Nanobody edits against a Rahnella phage tail termination protein

The target is a phage tail termination protein from Rahnella: MTPSMHERFKQWITESGLIAGYKLQMYQWRQLTADKGTQRYAVIQPNGGTPVRNDLGSEFYILLMIVAGQNDVEQPALDAQAIINFTQANPFDDCLGYIENMDATPTPVFTEENRMVLRLQFRIVYGE

The starting binder is a nanobody, numbered sequentially along its chain: QVQLQESGGGLVQAGGSLRLSCTYSGQGLSIKIAGWFRQAPGKERETVATIFWNNSMTQYADAVKGRFTISRDNAKDTVYLEMNSLKPEDTAVYYCASLSRRSGGSFRANWGQGTQVTVSS

A model of the two together, with the target as the first chain:
Amino acid sequence: MTPSMHERFKQWITESGLIAGYKLQMYQWRQLTADKGTQRYAVIQPNGGTPVRNDLGSEFYILLMIVAGQNDVEQPALDAQAIINFTQANPFDDCLGYIENMDATPTPVFTEENRMVLRLQFRIVYGE
Amino acid sequence: QVQLQESGGGLVQAGGSLRLSCTYSGQGLSIKIAGWFRQAPGKERETVATIFWNNSMTQYADAVKGRFTISRDNAKDTVYLEMNSLKPEDTAVYYCASLSRRSGGSFRANWGQGTQVTVSS
């Protein structure tokens, strides 16, 4: 069974080591019951795509949400930038195909509990 | 296996122009995307320009838009980077790279060895 694109992205980002201190979740952010406000999360969400085309292959969009702990800003912002830089240095991957980050610098938003959320959008092109 | 050979690097004064070439050789793989990348001393490698083999769609880093042009010549299996209005901050080792489709649907990423571009003021 061929893994879905968001499962391939999960493997790719996990192998990068750049989210090692983050709780990885798929599809939606869910605060863990044991989280007292300091847990960091990385949430992988499919964000659309196009059907397979001739030699170009399918386009898929992935959203990676970095959800910081309460009052936790600087390190998660640095980690998000490191992920962007990693993508630019490694845009060709044997499993994913071509990957690019769609945003130069994400605009932070904050939850009511003062958790910073950074949204990184990626475009992935692969062949059939 | 596809092999890539860069050429055309060198020393040029600010405001000058250079044309980099990347010639692909080898058998058994179909190139789908190619690109030029650069790494300046003390910095991480970054994308400069990409070109899709099928439709010649191009993409450029913001820092080079309007100054650099990526193009290809299918007859010569060659990808070019025309660099105009060069600035000292364009100084870097420039790498050619490709993403080829293998039989069975997987990809193979291939990188050249790099060519130095030095822009003096």

All structures and binding outcomes here are computed predictions, and none has been measured.

The first mutant carries G35P in the binder's CDR1, where the glycine only grazes target F92. Is it predicted to bind more tightly than the starting design?

Result: No, less tightly. The mutant cannot be placed reliably on the target. Proline restricts the backbone and removes its amide hydrogen, which may disturb the fold here. The starting sequence remains the working design.

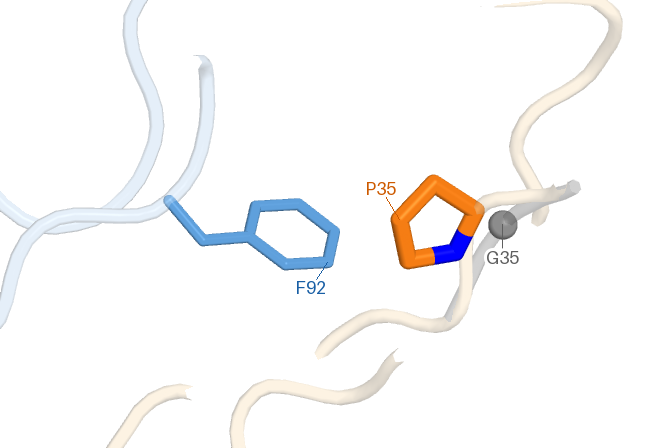
G35P is laid onto the earlier pose near target F92, with the old residue gray, the new one orange and the target blue. In every panel, a dashed line is a polar contact in that particular model; the text goes by what most predictions agree on, which may be fewer bonds.

G104P changes a CDR3 glycine that has no lasting contact with the target. Is this mutant worth synthesizing for tighter binding?

Result: Likely yes, as it is predicted to bind better. P104 makes no steady contact either, but binder R101 gains a salt bridge with target E128, and binder F107 a backbone-to-backbone hydrogen bond with target D94. Proline may stiffen the loop in a useful shape. G104P joins the working design.

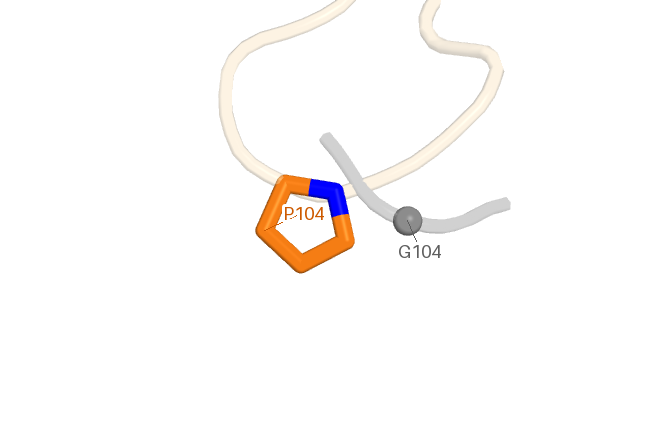
G104P is shown with no target residue close enough to draw.

The next mutant pairs K32F in CDR1 with G105T in CDR3. K32 brushes target G127 and E128, while the G105 backbone hydrogen-bonds to target Y126. Is the pair worth pursuing?

Result: Yes, modelled binding improves. F32 rests against target V125 and G127, and T105 lightly meets target R8 and Y126. Binder T47 gains a backbone-to-backbone hydrogen bond with target Q88, though the R101 salt bridge is lost. A ring may suit the nonpolar valine better than lysine does, but neither edit is tested alone. Both are kept.

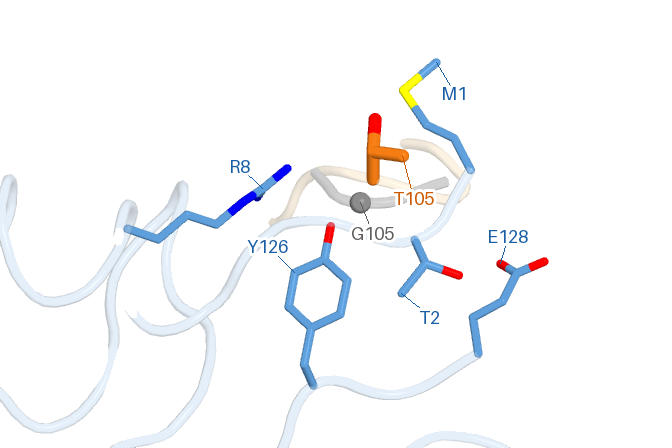
G105T is shown with target M1, T2, R8, Y126 and E128.

A34M lengthens a CDR1 side chain that hardly reaches target F92. Does it reduce predicted binding?

Result: No, it holds. M34 is just as marginal a partner for F92. Binder M57 now meets target L56 and binder Q59 hydrogen-bonds to target R123, without evident benefit. The edit is not kept.

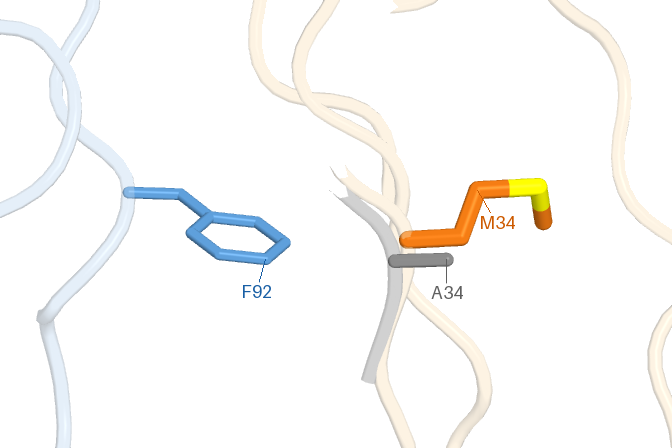
A34M is shown near target F92.

A97D puts aspartate at the base of CDR3, where alanine sits against target F92. Is this mutant predicted to be the better binder?

Result: No, it is predicted to be far worse. No trustworthy bound arrangement emerges, so its contacts are unknown. A likely cause is the cost of burying a negative charge beside a nonpolar ring. The working design keeps A97.

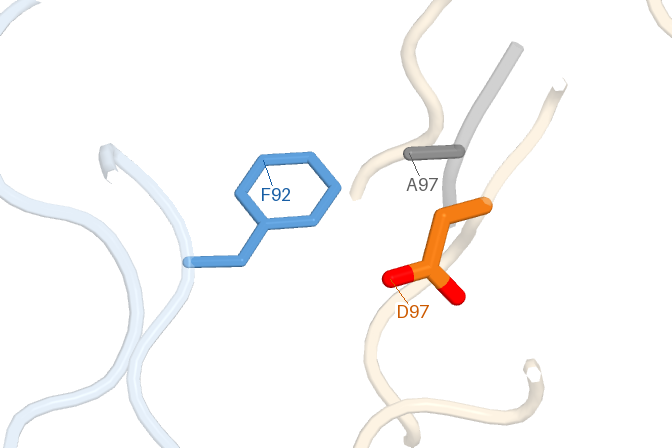
A97D is shown near target F92.

A34G removes the methyl group from the CDR1 alanine that grazes target F92. What is the expected affinity change?

Result: A decrease. G34 still grazes F92, and binder I33, W53 and Q59 gain contacts with target V125, L56 and R123, respectively. However, binder T47 loses its backbone-to-backbone bond with target Q88. Glycine may loosen the local structure, though the contacts give no clear explanation. A34 stays.

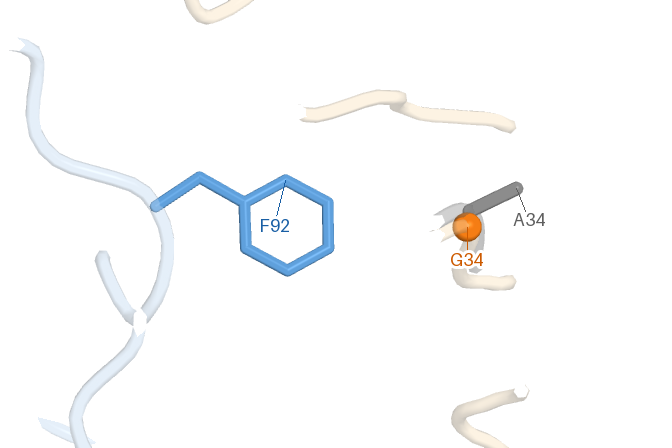
A34G is shown near target F92.

M57E replaces a CDR2 methionine that has no consistent partner on the target. Is the mutant predicted to bind more tightly than the working design?

Result: Yes, more tightly. E57 forms a salt bridge with target R123. Pairing those charges probably outweighs two losses at target Y98, a hydrogen bond from binder Q59 and packing from binder L99. M57E is carried forward.

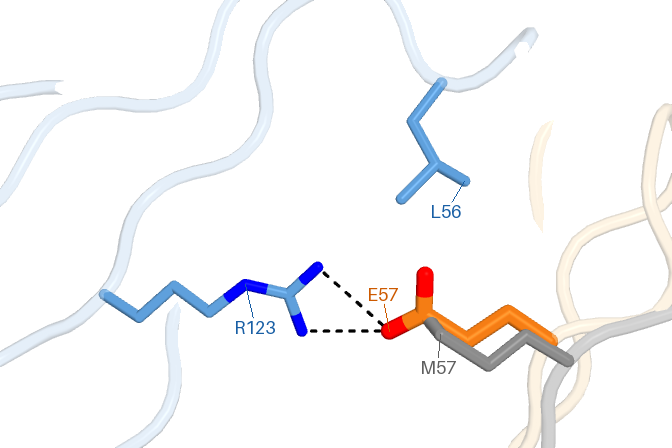
M57E is shown with target L56 and R123.

A97V and L99F together enlarge two CDR3 side chains. A97 and L99 both lie against target F92, and L99 also meets target G97. Is this mutant worth making for tighter binding?

Result: No, it is expected to bind far worse. Both positions keep their partners, and F99 adds target Y98. But binder T50 leaves F92, and binder N54 and A109 lose hydrogen bonds to target D55 and D94. The added bulk may crowd the space around F92, though the blame cannot be divided between the edits. Neither is kept.

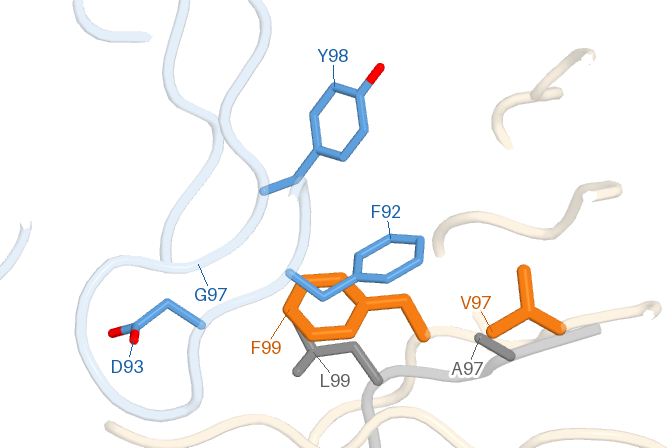
A97V and L99F are shown with target F92, D93, G97 and Y98.

Another mutant combines F52V in CDR2 with F107W in CDR3. F52 covers target L56, Y98 and V125. F107 lies against target D94, G97 and Y126, its backbone bonded to that of D94. Is the pair worth pursuing?

Result: No, computed binding is far worse. W107 retains those contacts and adds target G127, but V52 only brushes L56. Binder T50 loses target F92, while binder L99 regains Y98. Uncovering the hydrophobic patch is a plausible cause, although tryptophan may contribute. Both edits are dropped.

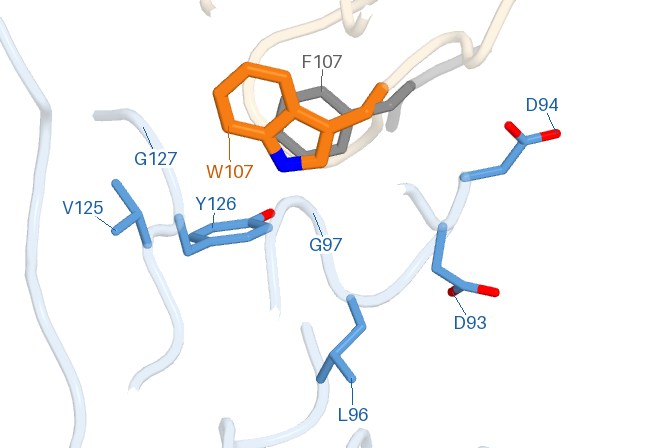
F107W is shown with target D93, D94, L96, G97, V125, Y126 and G127.

G35S adds a small polar side chain to the CDR1 glycine at the fringe of target F92. Does it reduce predicted binding?

Result: Yes, it does. S35 remains at the fringe, but other contacts shift. Binder T50 moves from target F92 to Y98, binder F52 loses target L56, and binder T105 loses a backbone hydrogen bond to target R8, despite new packing by binder I33 and L99. With proline also unfavorable, this position may have room only for glycine, which stays.

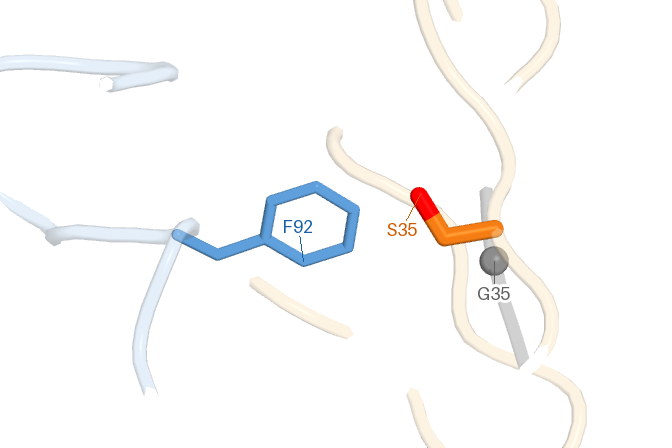
G35S is shown near target F92.

A34M now comes with N55D in CDR2. A34 grazes target F92, and N55 rests on target L56. Is this mutant predicted to be the better binder?

Result: No, it is predicted to be worse. M34 still only grazes F92, and binder D55 has no steady contact. Binder F52 loses target L56, while binder L99 gains target Y98. Since A34M alone is neutral in an earlier working design, N55D is the likelier cause, perhaps through repulsion from the target's own D55. Neither edit is kept.

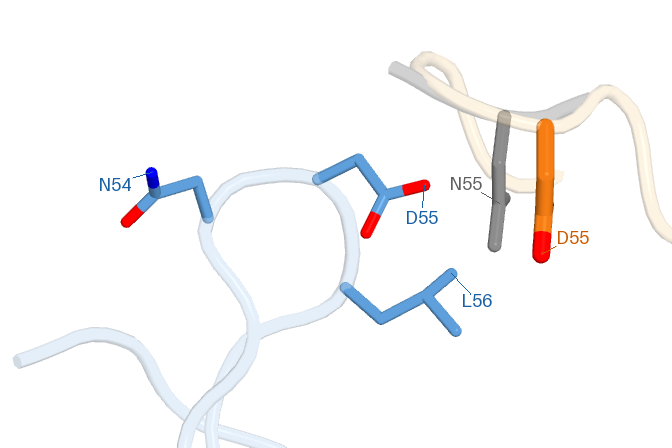
Binder edit N55D is shown with target N54, D55 and L56.

N54I replaces a CDR2 asparagine that lies against target D55 and hydrogen-bonds to its backbone. What is the expected affinity change?

Result: None to speak of. I54 keeps the packing but cannot make the side-chain hydrogen bond. Binder N55 forms a new one with target D55, which may compensate. The working design keeps N54.

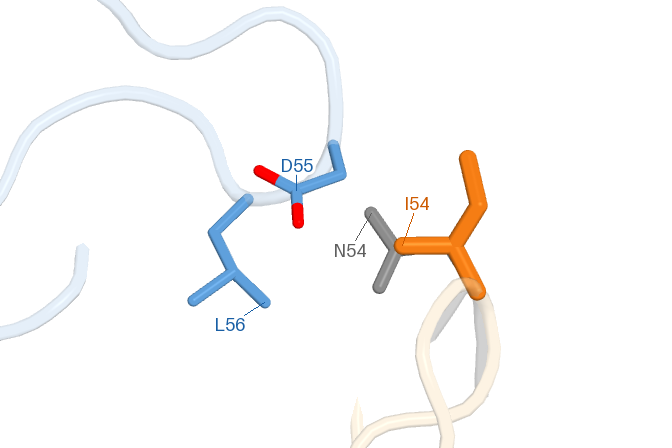
N54I is shown with target D55 and L56.

F107V swaps out the CDR3 phenylalanine that lies against target D94, G97 and Y126 and shares a backbone hydrogen bond with D94. Is the mutant predicted to bind more tightly than the working design?

Result: No, far less tightly. V107 still meets D94 and Y126 but loses G97 and the backbone bond, and binder T105 loses its bond to target R8. New contacts from binder F52, L99 and S106 do not make up for this. Valine is probably too short to fill the site and seat the loop. F107 stays.

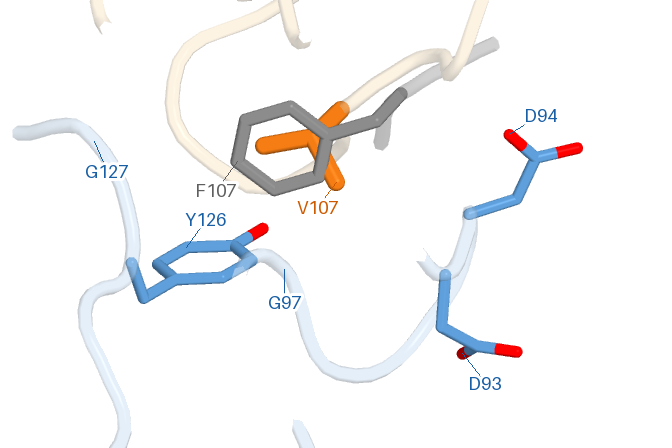
F107V is shown with target D93, D94, G97, Y126 and G127.

F107Y adds a hydroxyl to that same ring beside target D94, G97 and Y126. Is it worth synthesizing for tighter binding?

Result: Probably not, as predicted binding looks unchanged. Y107 preserves the packing and backbone bond, and adds a hydrogen bond to the backbone of target G127. That bond may only repay the cost of taking the hydroxyl out of water. The edit is not kept.

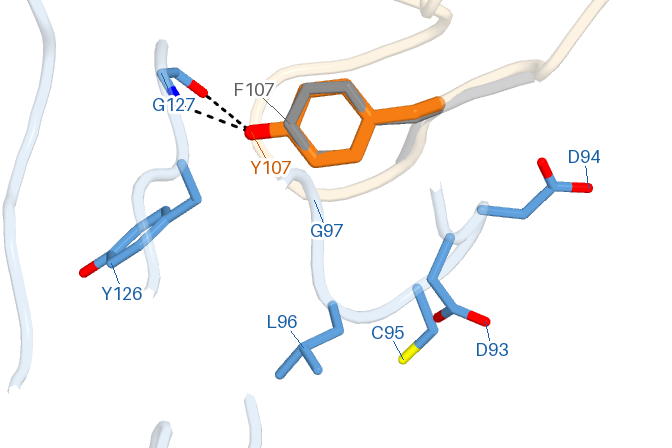
F107Y is shown with target D93, D94, C95, L96, G97, Y126 and G127.

T50S trims a methyl group from a CDR2 threonine that contacts target F92. Is it worth pursuing?

Result: Not for binding, which is predicted to be unchanged. S50 gives up F92 and only brushes target Y98, suggesting that this particular contact with F92 matters little. T50 stays.

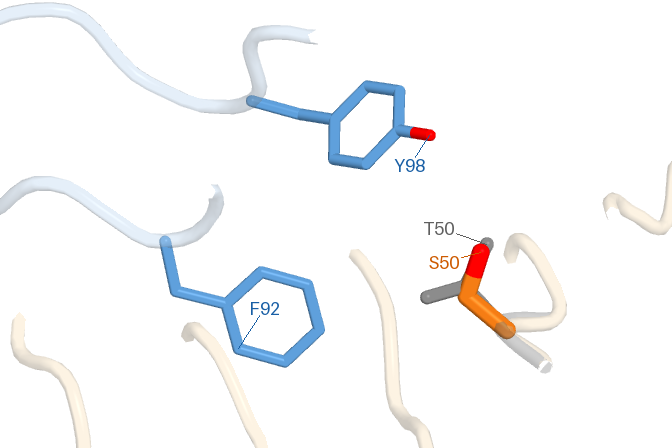
T50S is shown with target F92 and Y98.

The best design overall carries K32F, M57E, G104P and G105T. It is predicted to bind far better than the start, with moderate confidence in the modelled interface. Its sequence is: QVQLQESGGGLVQAGGSLRLSCTYSGQGLSIFIAGWFRQAPGKERETVATIFWNNSETQYADAVKGRFTISRDNAKDTVYLEMNSLKPEDTAVYYCASLSRRSPTSFRANWGQGTQVTVSS

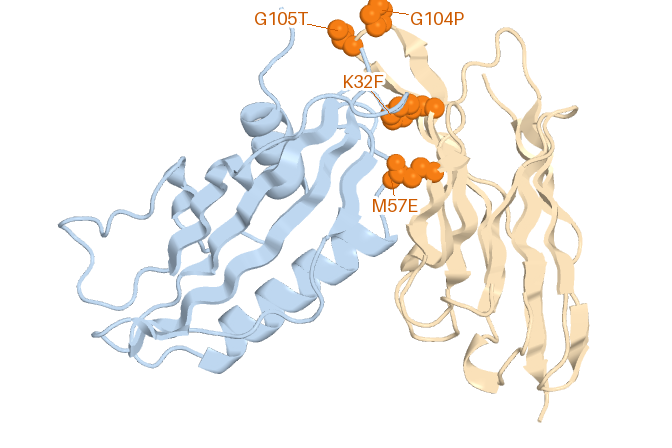
The final complex has the target in pale blue and the binder in pale orange, with side chains that differ from the start as orange spheres.

The predictions favor a snug nonpolar pocket around target F92, built from binder I33, F37, A97, L99 and A109. They also favor an aromatic ring at binder position 107, either phenylalanine or tyrosine, against target D94, G97 and Y126, and probably another at position 52 over target L56, Y98 and V125.

Around this core, they favor glutamate at binder position 57 opposite target R123, proline at 104, and F32 with T105 as a pair. In the final model, binder framework residues R45 and T47 add hydrogen bonds along target Q88 to N90, and binder R108 forms a salt bridge with target D94. Binder positions 50 and 54 tolerate serine and isoleucine, respectively.

The binder changes that the predictions disfavor are a negative charge at 97 and probably at 55, extra bulk at 97 and 99 together, valine at 107, the F52V and F107W pair, glycine at 34, and proline or serine in place of G35.